# Shaping a minibinder against a bacterial KTSC domain protein

The target, a bacterial KTSC domain-containing protein: MKAATAKMRRVEWNCNRYLRVERTVMKFQDTYFSREDRYSIGVESTSGRYYASIPVSNGILDYEEYYELTPDQYHQFLNDRGAAIDFVEACRRHEHDDLLLQQPGSNRGTSA

The starting minibinder, 63 residues long: PEIYRLRVYWEDRDYSLIYTPGQFVEIRDENGKDLYKAPAPDLPEDEVDYYLLYLFYLVVINQ

The binder's first strand pairs with a target strand running from R20 to F28. The binder's helix lies near target W13, L19 and R23, while its third and fourth strands and the loop between them reach target L61, Y63 and the Q103 to N107 loop.

Each step mutates the current lead, initially the starting design. All structures and changes in binding described here are predictions, and none is a measurement.

## The tip of the first strand and nearby contacts

What happens with E2K+I3K, near the binder's N terminus? The result is a large predicted loss. In the current lead, E2 rests against target K27, while I3 makes a backbone hydrogen bond with target M26 and touches target F28 and Q102. The mutant cannot be placed reliably. One lysine beside target K27 and another against an aromatic ring could both be unfavorable.

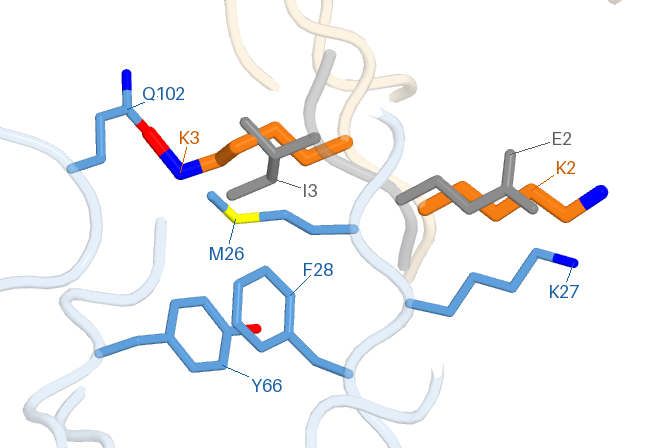
E2K+I3K near target M26, K27, F28 and Q102, with old side chains in gray, new ones in orange and target residues in blue. Dashes in these pictures mark polar contacts in a single prediction; the description keeps to bonds found in a majority of the models.

How does P1Y fare at the very start of that strand? It is predicted to be highly damaging. Binder P1 lies against target F28 and pairs with its backbone, but the tyrosine version has no dependable docked structure. The bigger ring may not fit here.

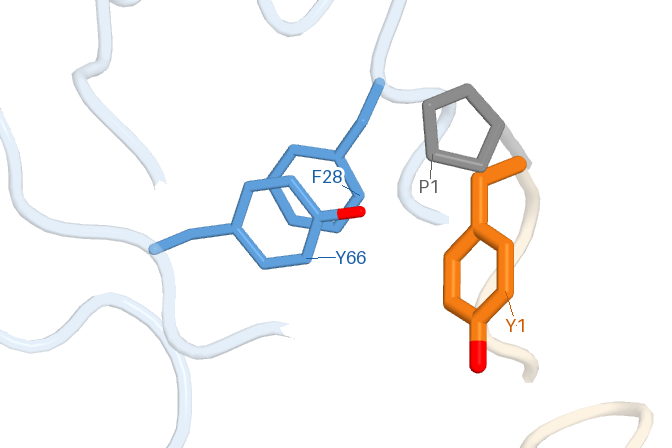
P1Y beside target F28 and Y66.

What about D34Q+V48E, in a binder loop and the helix? This is a poorer predicted binder. D34 hydrogen bonds with target S106 and N107, whereas V48 only grazes target R23. The mutant's position is uncertain, so disruption of the loop bonds is only a possible explanation.

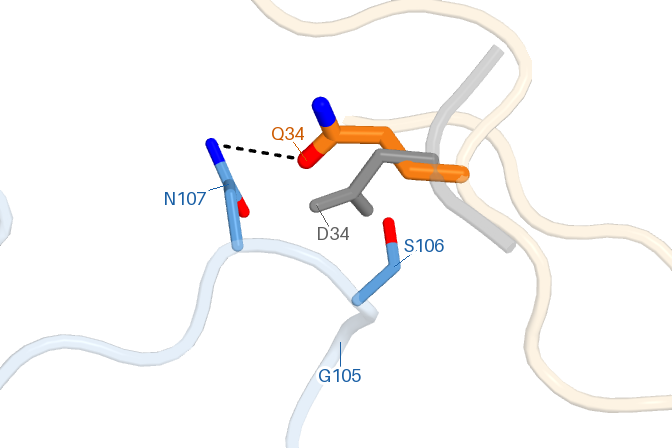
D34Q beside target G105, S106 and N107.

Does E2V+D49Q change the picture? The pair is predicted to bind much more weakly, and no trustworthy complex emerges. It removes the binder acid next to target K27 and the one forming a salt bridge with target R23. Giving up negative charge beside these basic residues is a plausible cost.

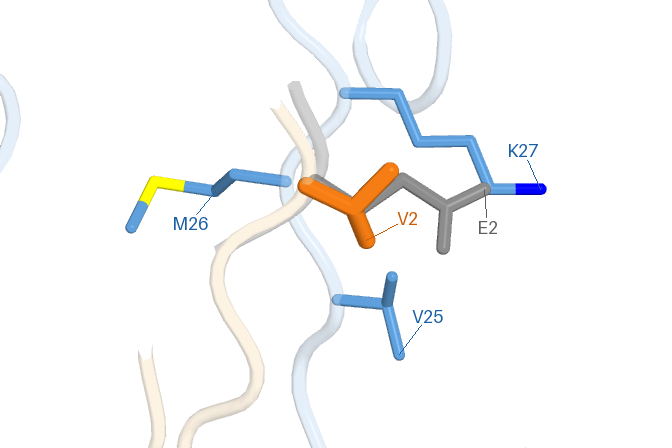
E2V beside target V25, M26 and K27.

What comes of P1S+R5T, both in the first strand? They bring a predicted gain and become the current lead. Binder S1 keeps the backbone bond to target F28 and trades proline's side-chain contact for a hydrogen bond to target Y66. T5 pairs with target T24 just as R5 did. Elsewhere, binder I3 reaches target Y66 and binder E11 forms a salt bridge with target R17.

Serine's small hydroxyl side chain may suit a spot that tyrosine does not, and threonine generally favors strands. Either mutation could be responsible.

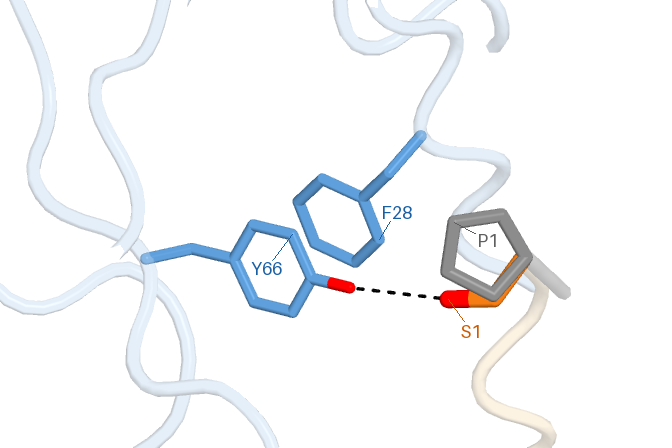
P1S beside target F28 and Y66.

## The helix and the flanks of the sheet

How does the new lead respond to E11A+V48M? The pair is tolerated, with predicted binding about level, and is not kept. Alanine gives up binder E11's salt bridge to target R17, and M48 skims target R23 as valine did. That bridge appears dispensable.

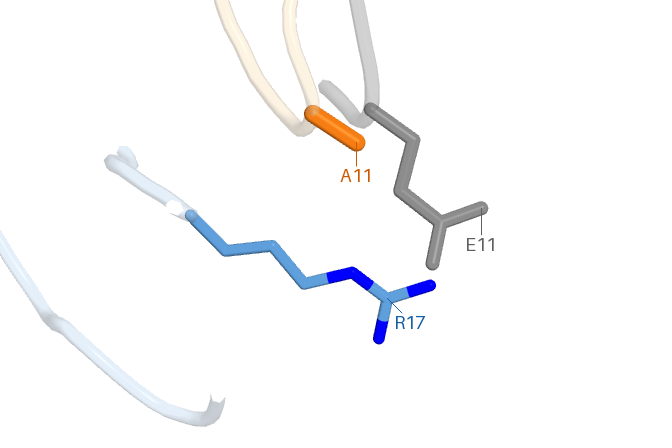
E11A beside target R17.

What do the larger aromatics of F24W+L53Y do? They are predicted to be damaging. In the binder's third strand, F24 touches target L61 and Y63, but W24 retains only L61. In the helix, Y53 meets target V21, which leucine only brushed, while binder K37 leaves target L61. The extra bulk may shift the fit.

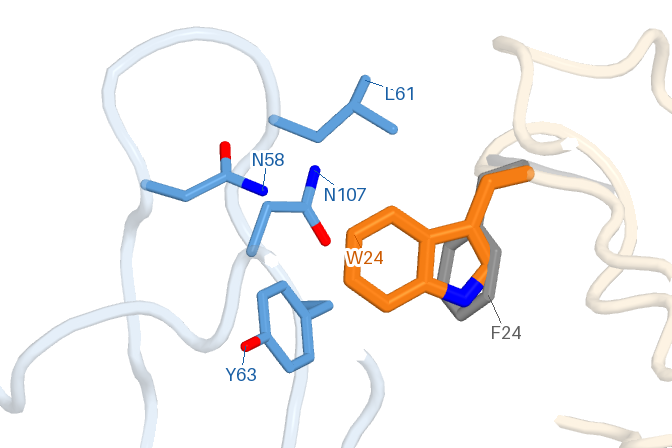
F24W near target N58, L61, Y63 and N107.

And F56K, alone in the helix? It is predicted to bind more weakly. Binder F56 sits against target L19, whereas lysine finds no lasting partner, and binder V8 loses its contact with L19 too. A charged side chain is probably a poor substitute for a ring in this hydrophobic cluster.

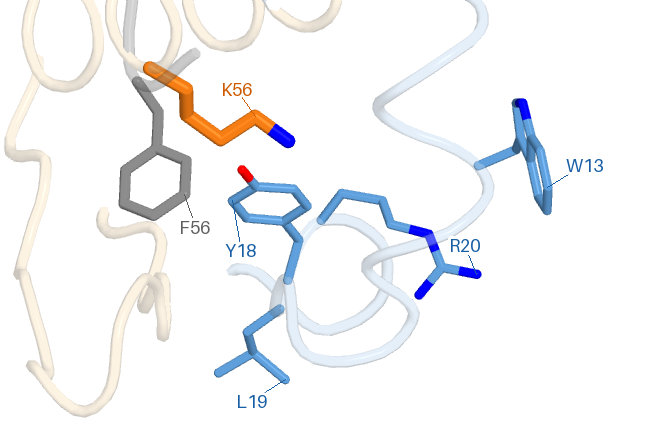
F56K near target W13, Y18, L19 and R20.

Where does V8D+E45P lead? To a large predicted loss, with no reliable placement on the target. Binder V8 normally contacts target L19 from the first strand, while E45 is only marginally near target R23. Aspartate against a leucine would be costly, and proline could disturb the binder's helix, so both are suspects.

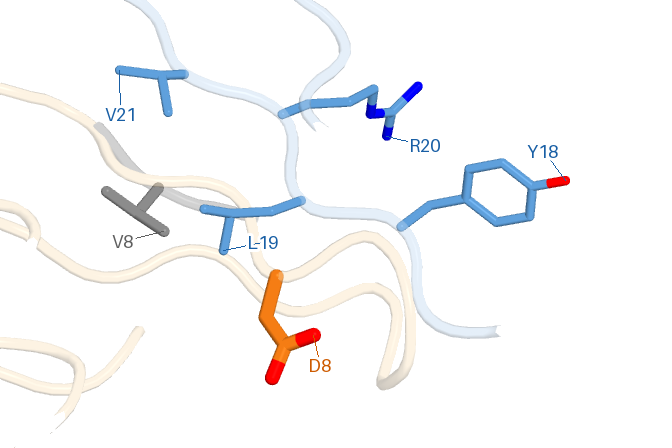
V8D near target L19, R20 and V21, with the variant laid onto the earlier design's pose.

What is the effect of L6K+F56L, in the first strand and helix? This is a far poorer predicted binder, whose docking is unresolved. In the current lead, L6 lies against target V21 and R23, and F56 against target L19. Lysine would bring charge to the valine and might repel the arginine. Leucine stays hydrophobic but may not replace the ring.

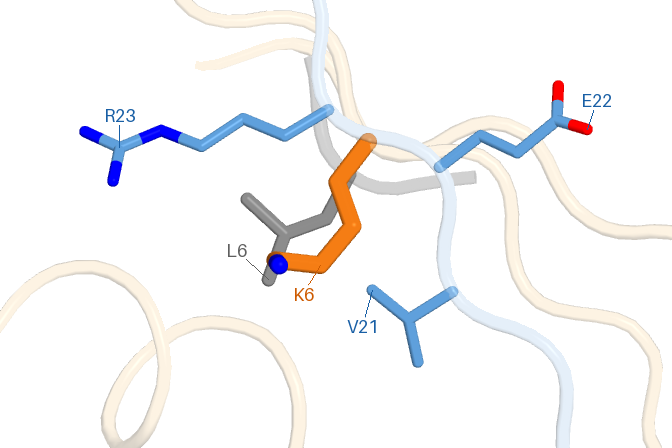
L6K beside target V21, E22 and R23.

How about D34F+E45D, in the loop and helix? The outcome is a predicted loss. Binder F34 spreads over target G105, S106 and N107 but lacks aspartate's hydrogen bonds to S106. Binder D45 gains a salt bridge with target R23. Together with the D34Q pair, this suggests that the target loop prefers aspartate's short polar reach, though neither step isolates position 34.

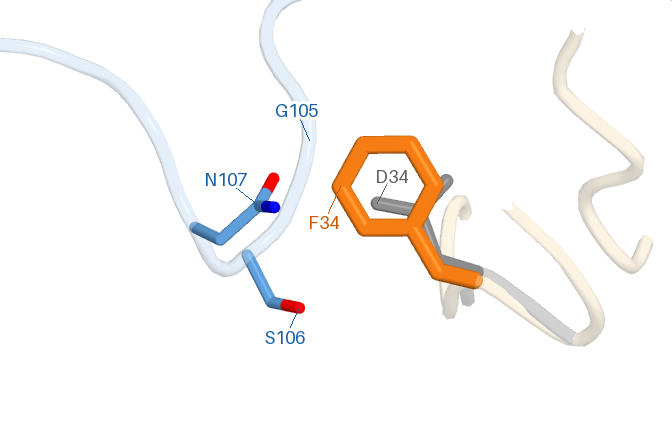
D34F beside target G105, S106 and N107.

What follows from I3V+D49Y+I61N? The trio is predicted to bind more weakly. Binder V3 keeps its backbone pairing and touches target F28 and Q102, but loses isoleucine's side-chain contacts with target M26 and Y66. Y49 leans on target R23 without a salt bridge, and N61 lets go of target W13. Binder V8 and F56 also part from target L19, so the cost could be spread over several sites.

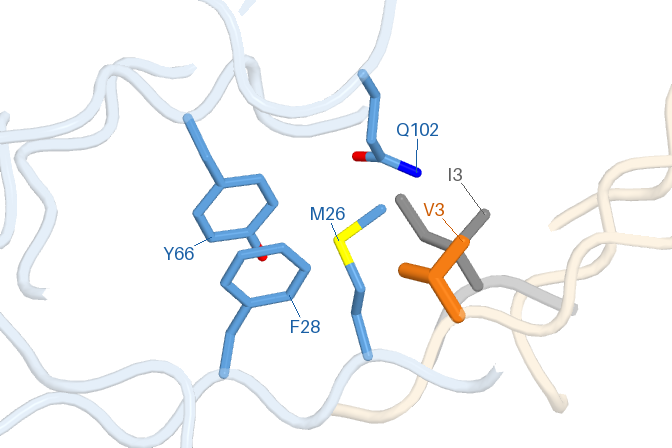
I3V near target M26, F28, Y66 and Q102.

## Along the paired strand and the sheet beside it

What does Y9E+E11K do at the far end of the first strand? It is predicted to be advantageous and becomes the current lead. Binder E9 preserves tyrosine's backbone bond and side-chain contact with target R20 and adds a salt bridge to it. K11 abandons target R17 and has no regular partner. Since E11A also lost that bridge without evident cost, matching the charge of target R20 is the likelier contributor, though it is not tested alone.

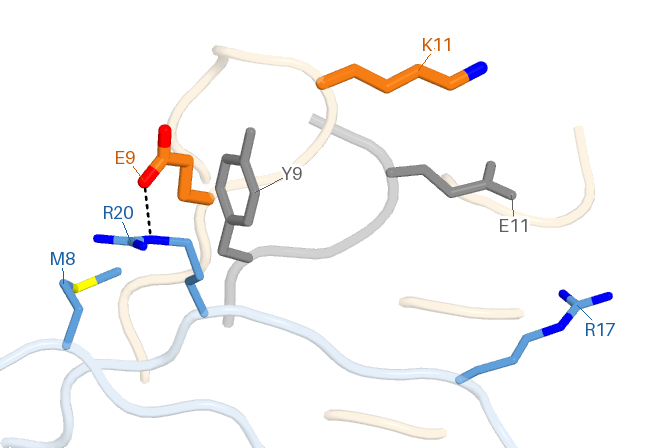
Y9E+E11K near target M8, R17 and R20.

How do Y4T+F24K, two aromatic replacements, turn out? Predicted binding is essentially unchanged, and the lead stays. Binder T4 touches target R23 where tyrosine touched target V25. K24 lies along target L61 and Y63, perhaps using the hydrocarbon part of its side chain. Neither ring seems essential in this combination.

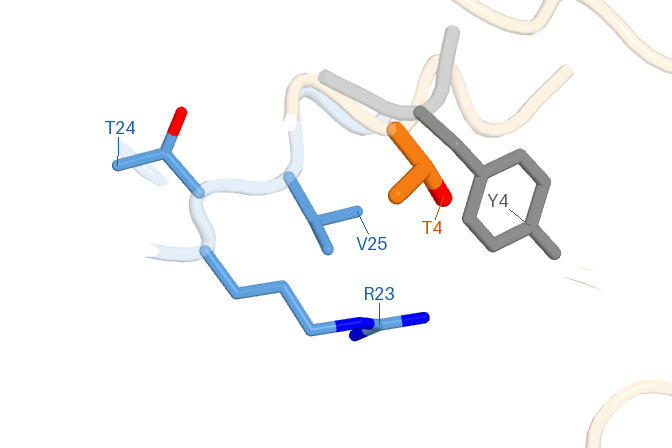
Y4T beside target R23, T24 and V25.

What about E2D+F56T? This pair is predicted to be severely damaging. Binder E2 now only skirts target K27, and D2 forms a salt bridge with it. T56, however, loses phenylalanine's contact with target L19. That echoes F56K and points toward position 56, although every step that changes E2 also fares badly.

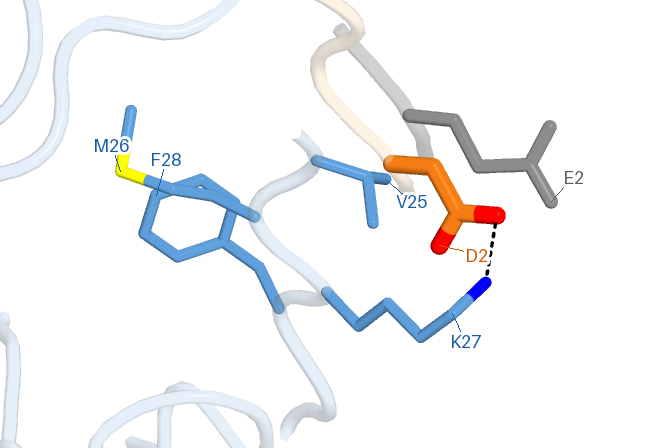
E2D beside target V25, M26, K27 and F28.

Does E26D, in the binder's third strand, make a difference? It is tolerated, with no clear predicted change, and is not adopted. Both acids sit at the fringe of target G105, so the shorter side chain probably has little to gain or lose.

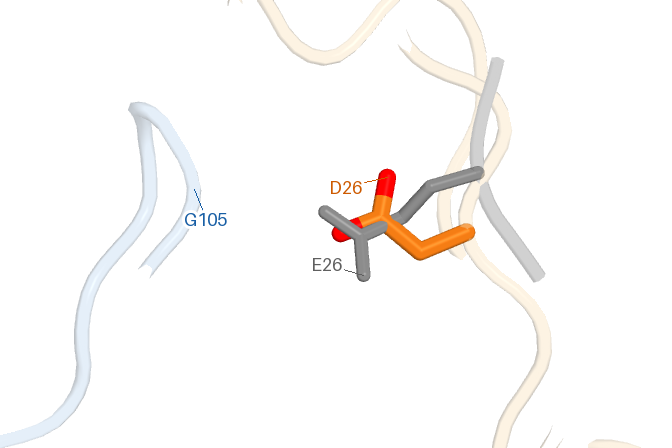
E26D near target G105.

## The helix end and the target's Y63 patch

What happens when the helix carries Y57E? This is a better predicted binder and the new current lead. Binder Y57 rested on target W13, whereas E57 hydrogen bonds with target W13 and N14 and forms a salt bridge with target R17. Binder Y50 now contacts W13, and binder I61 meets R17. The single mutation accounts for the gain, probably because a carboxylate complements these polar groups while another ring covers the tryptophan.

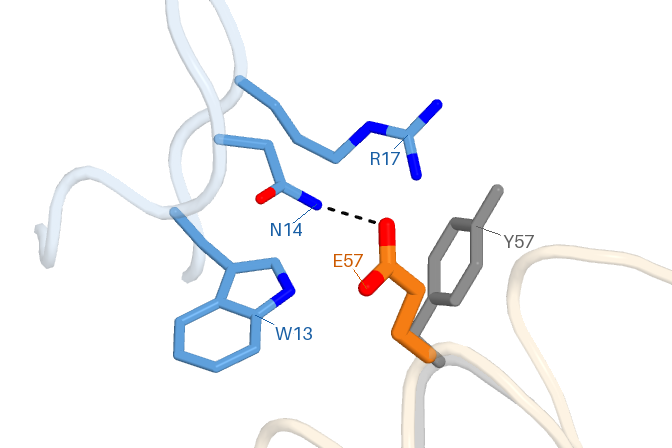
Y57E beside target W13, N14 and R17.

How does R7K+Q23K+N62A compare? It is predicted to bind more tightly and takes over as the current lead. Binder K7 keeps its backbone pairing with target E22 but loses arginine's salt bridge. Binder Q23 touched target L61 and Y63, while K23 lies against target D62 and Y63 and hydrogen bonds to the D62 backbone. A62 drops asparagine's faint contact with target R17, and binder E57 loses its bond to target N14.

Lysine's reach toward the acidic target D62 is an appealing explanation, but the three mutations share the credit.

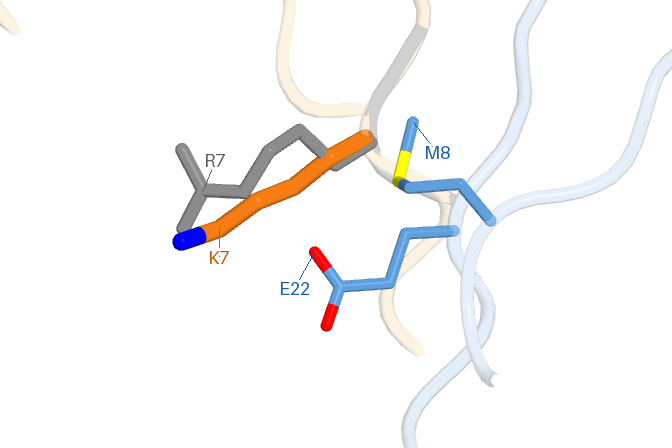
R7K near target M8 and E22.

What does K23Q+I61W do to this design? It gives a predicted loss and is set aside. Restoring binder Q23 keeps the contact with target Y63 but removes those with target D62. Binder W61 covers target W13, R17 and L19, where isoleucine touched only R17. The result fits a useful role for K23, though the bulky tryptophan could itself be the problem.

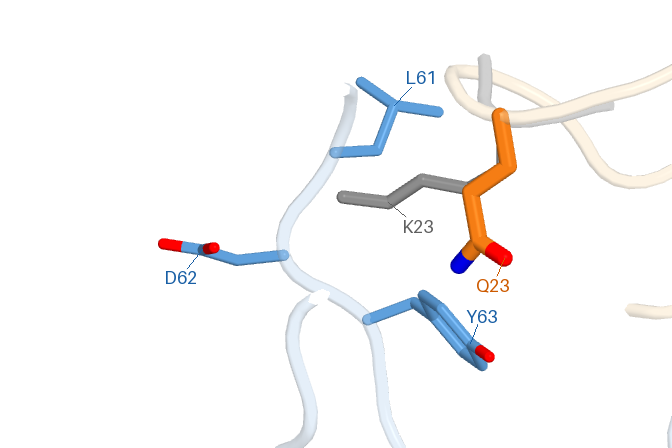
K23Q beside target L61, D62 and Y63.

## The whole interface

The best design carries P1S+R5T+R7K+Y9E+E11K+Q23K+Y57E+N62A. It is a far better predicted binder than the start, and its interface is modelled with confidence.

Its sequence: SEIYTLKVEWKDRDYSLIYTPGKFVEIRDENGKDLYKAPAPDLPEDEVDYYLLYLFELVVIAQ

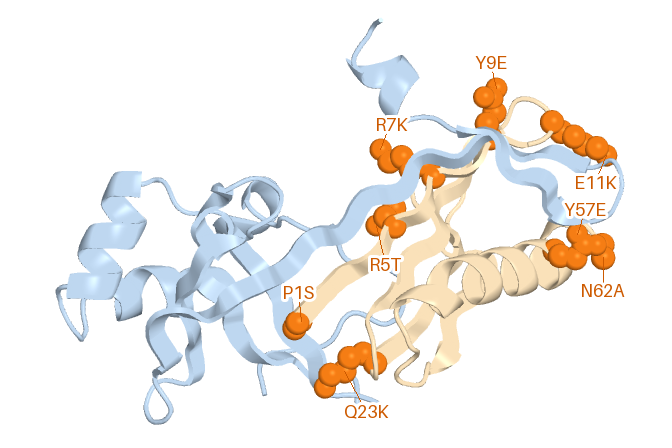
The final complex, with the target in pale blue, the binder in pale orange and side chains that differ from the start as orange spheres.

The predictions favor a continuous paired strand, with binder positions 1, 3, 5, 7 and 9 bonding to the backbone of target F28, M26, T24, E22 and R20. They favor a small polar residue at position 1 near target Y66, and hydrophobic side chains at binder I3, L6 and V8. Binder F56 joins V8 and W10 against target L19, while binder Y50, L53 and Y54 cover target W13.

Around this core, the models prefer acids facing the target's arginines: binder E57 at R17, D49 at R23 and E9 at R20, although that last salt bridge does not persist in the final structure. They also favor binder D34 at target S106 and binder K23 near target D62. Binder positions 4, 11, 24 and 26 accept at least some substitutions.

The predictions argue against tyrosine at binder position 1, charges at the hydrophobic positions 3, 6, 8 and 56, and assuming that extra bulk or a new salt bridge will make up for lost contacts. Single mutations support the preferences at positions 56 and 57 and the warning at position 1, while most other preferences are inferred from mutations made together.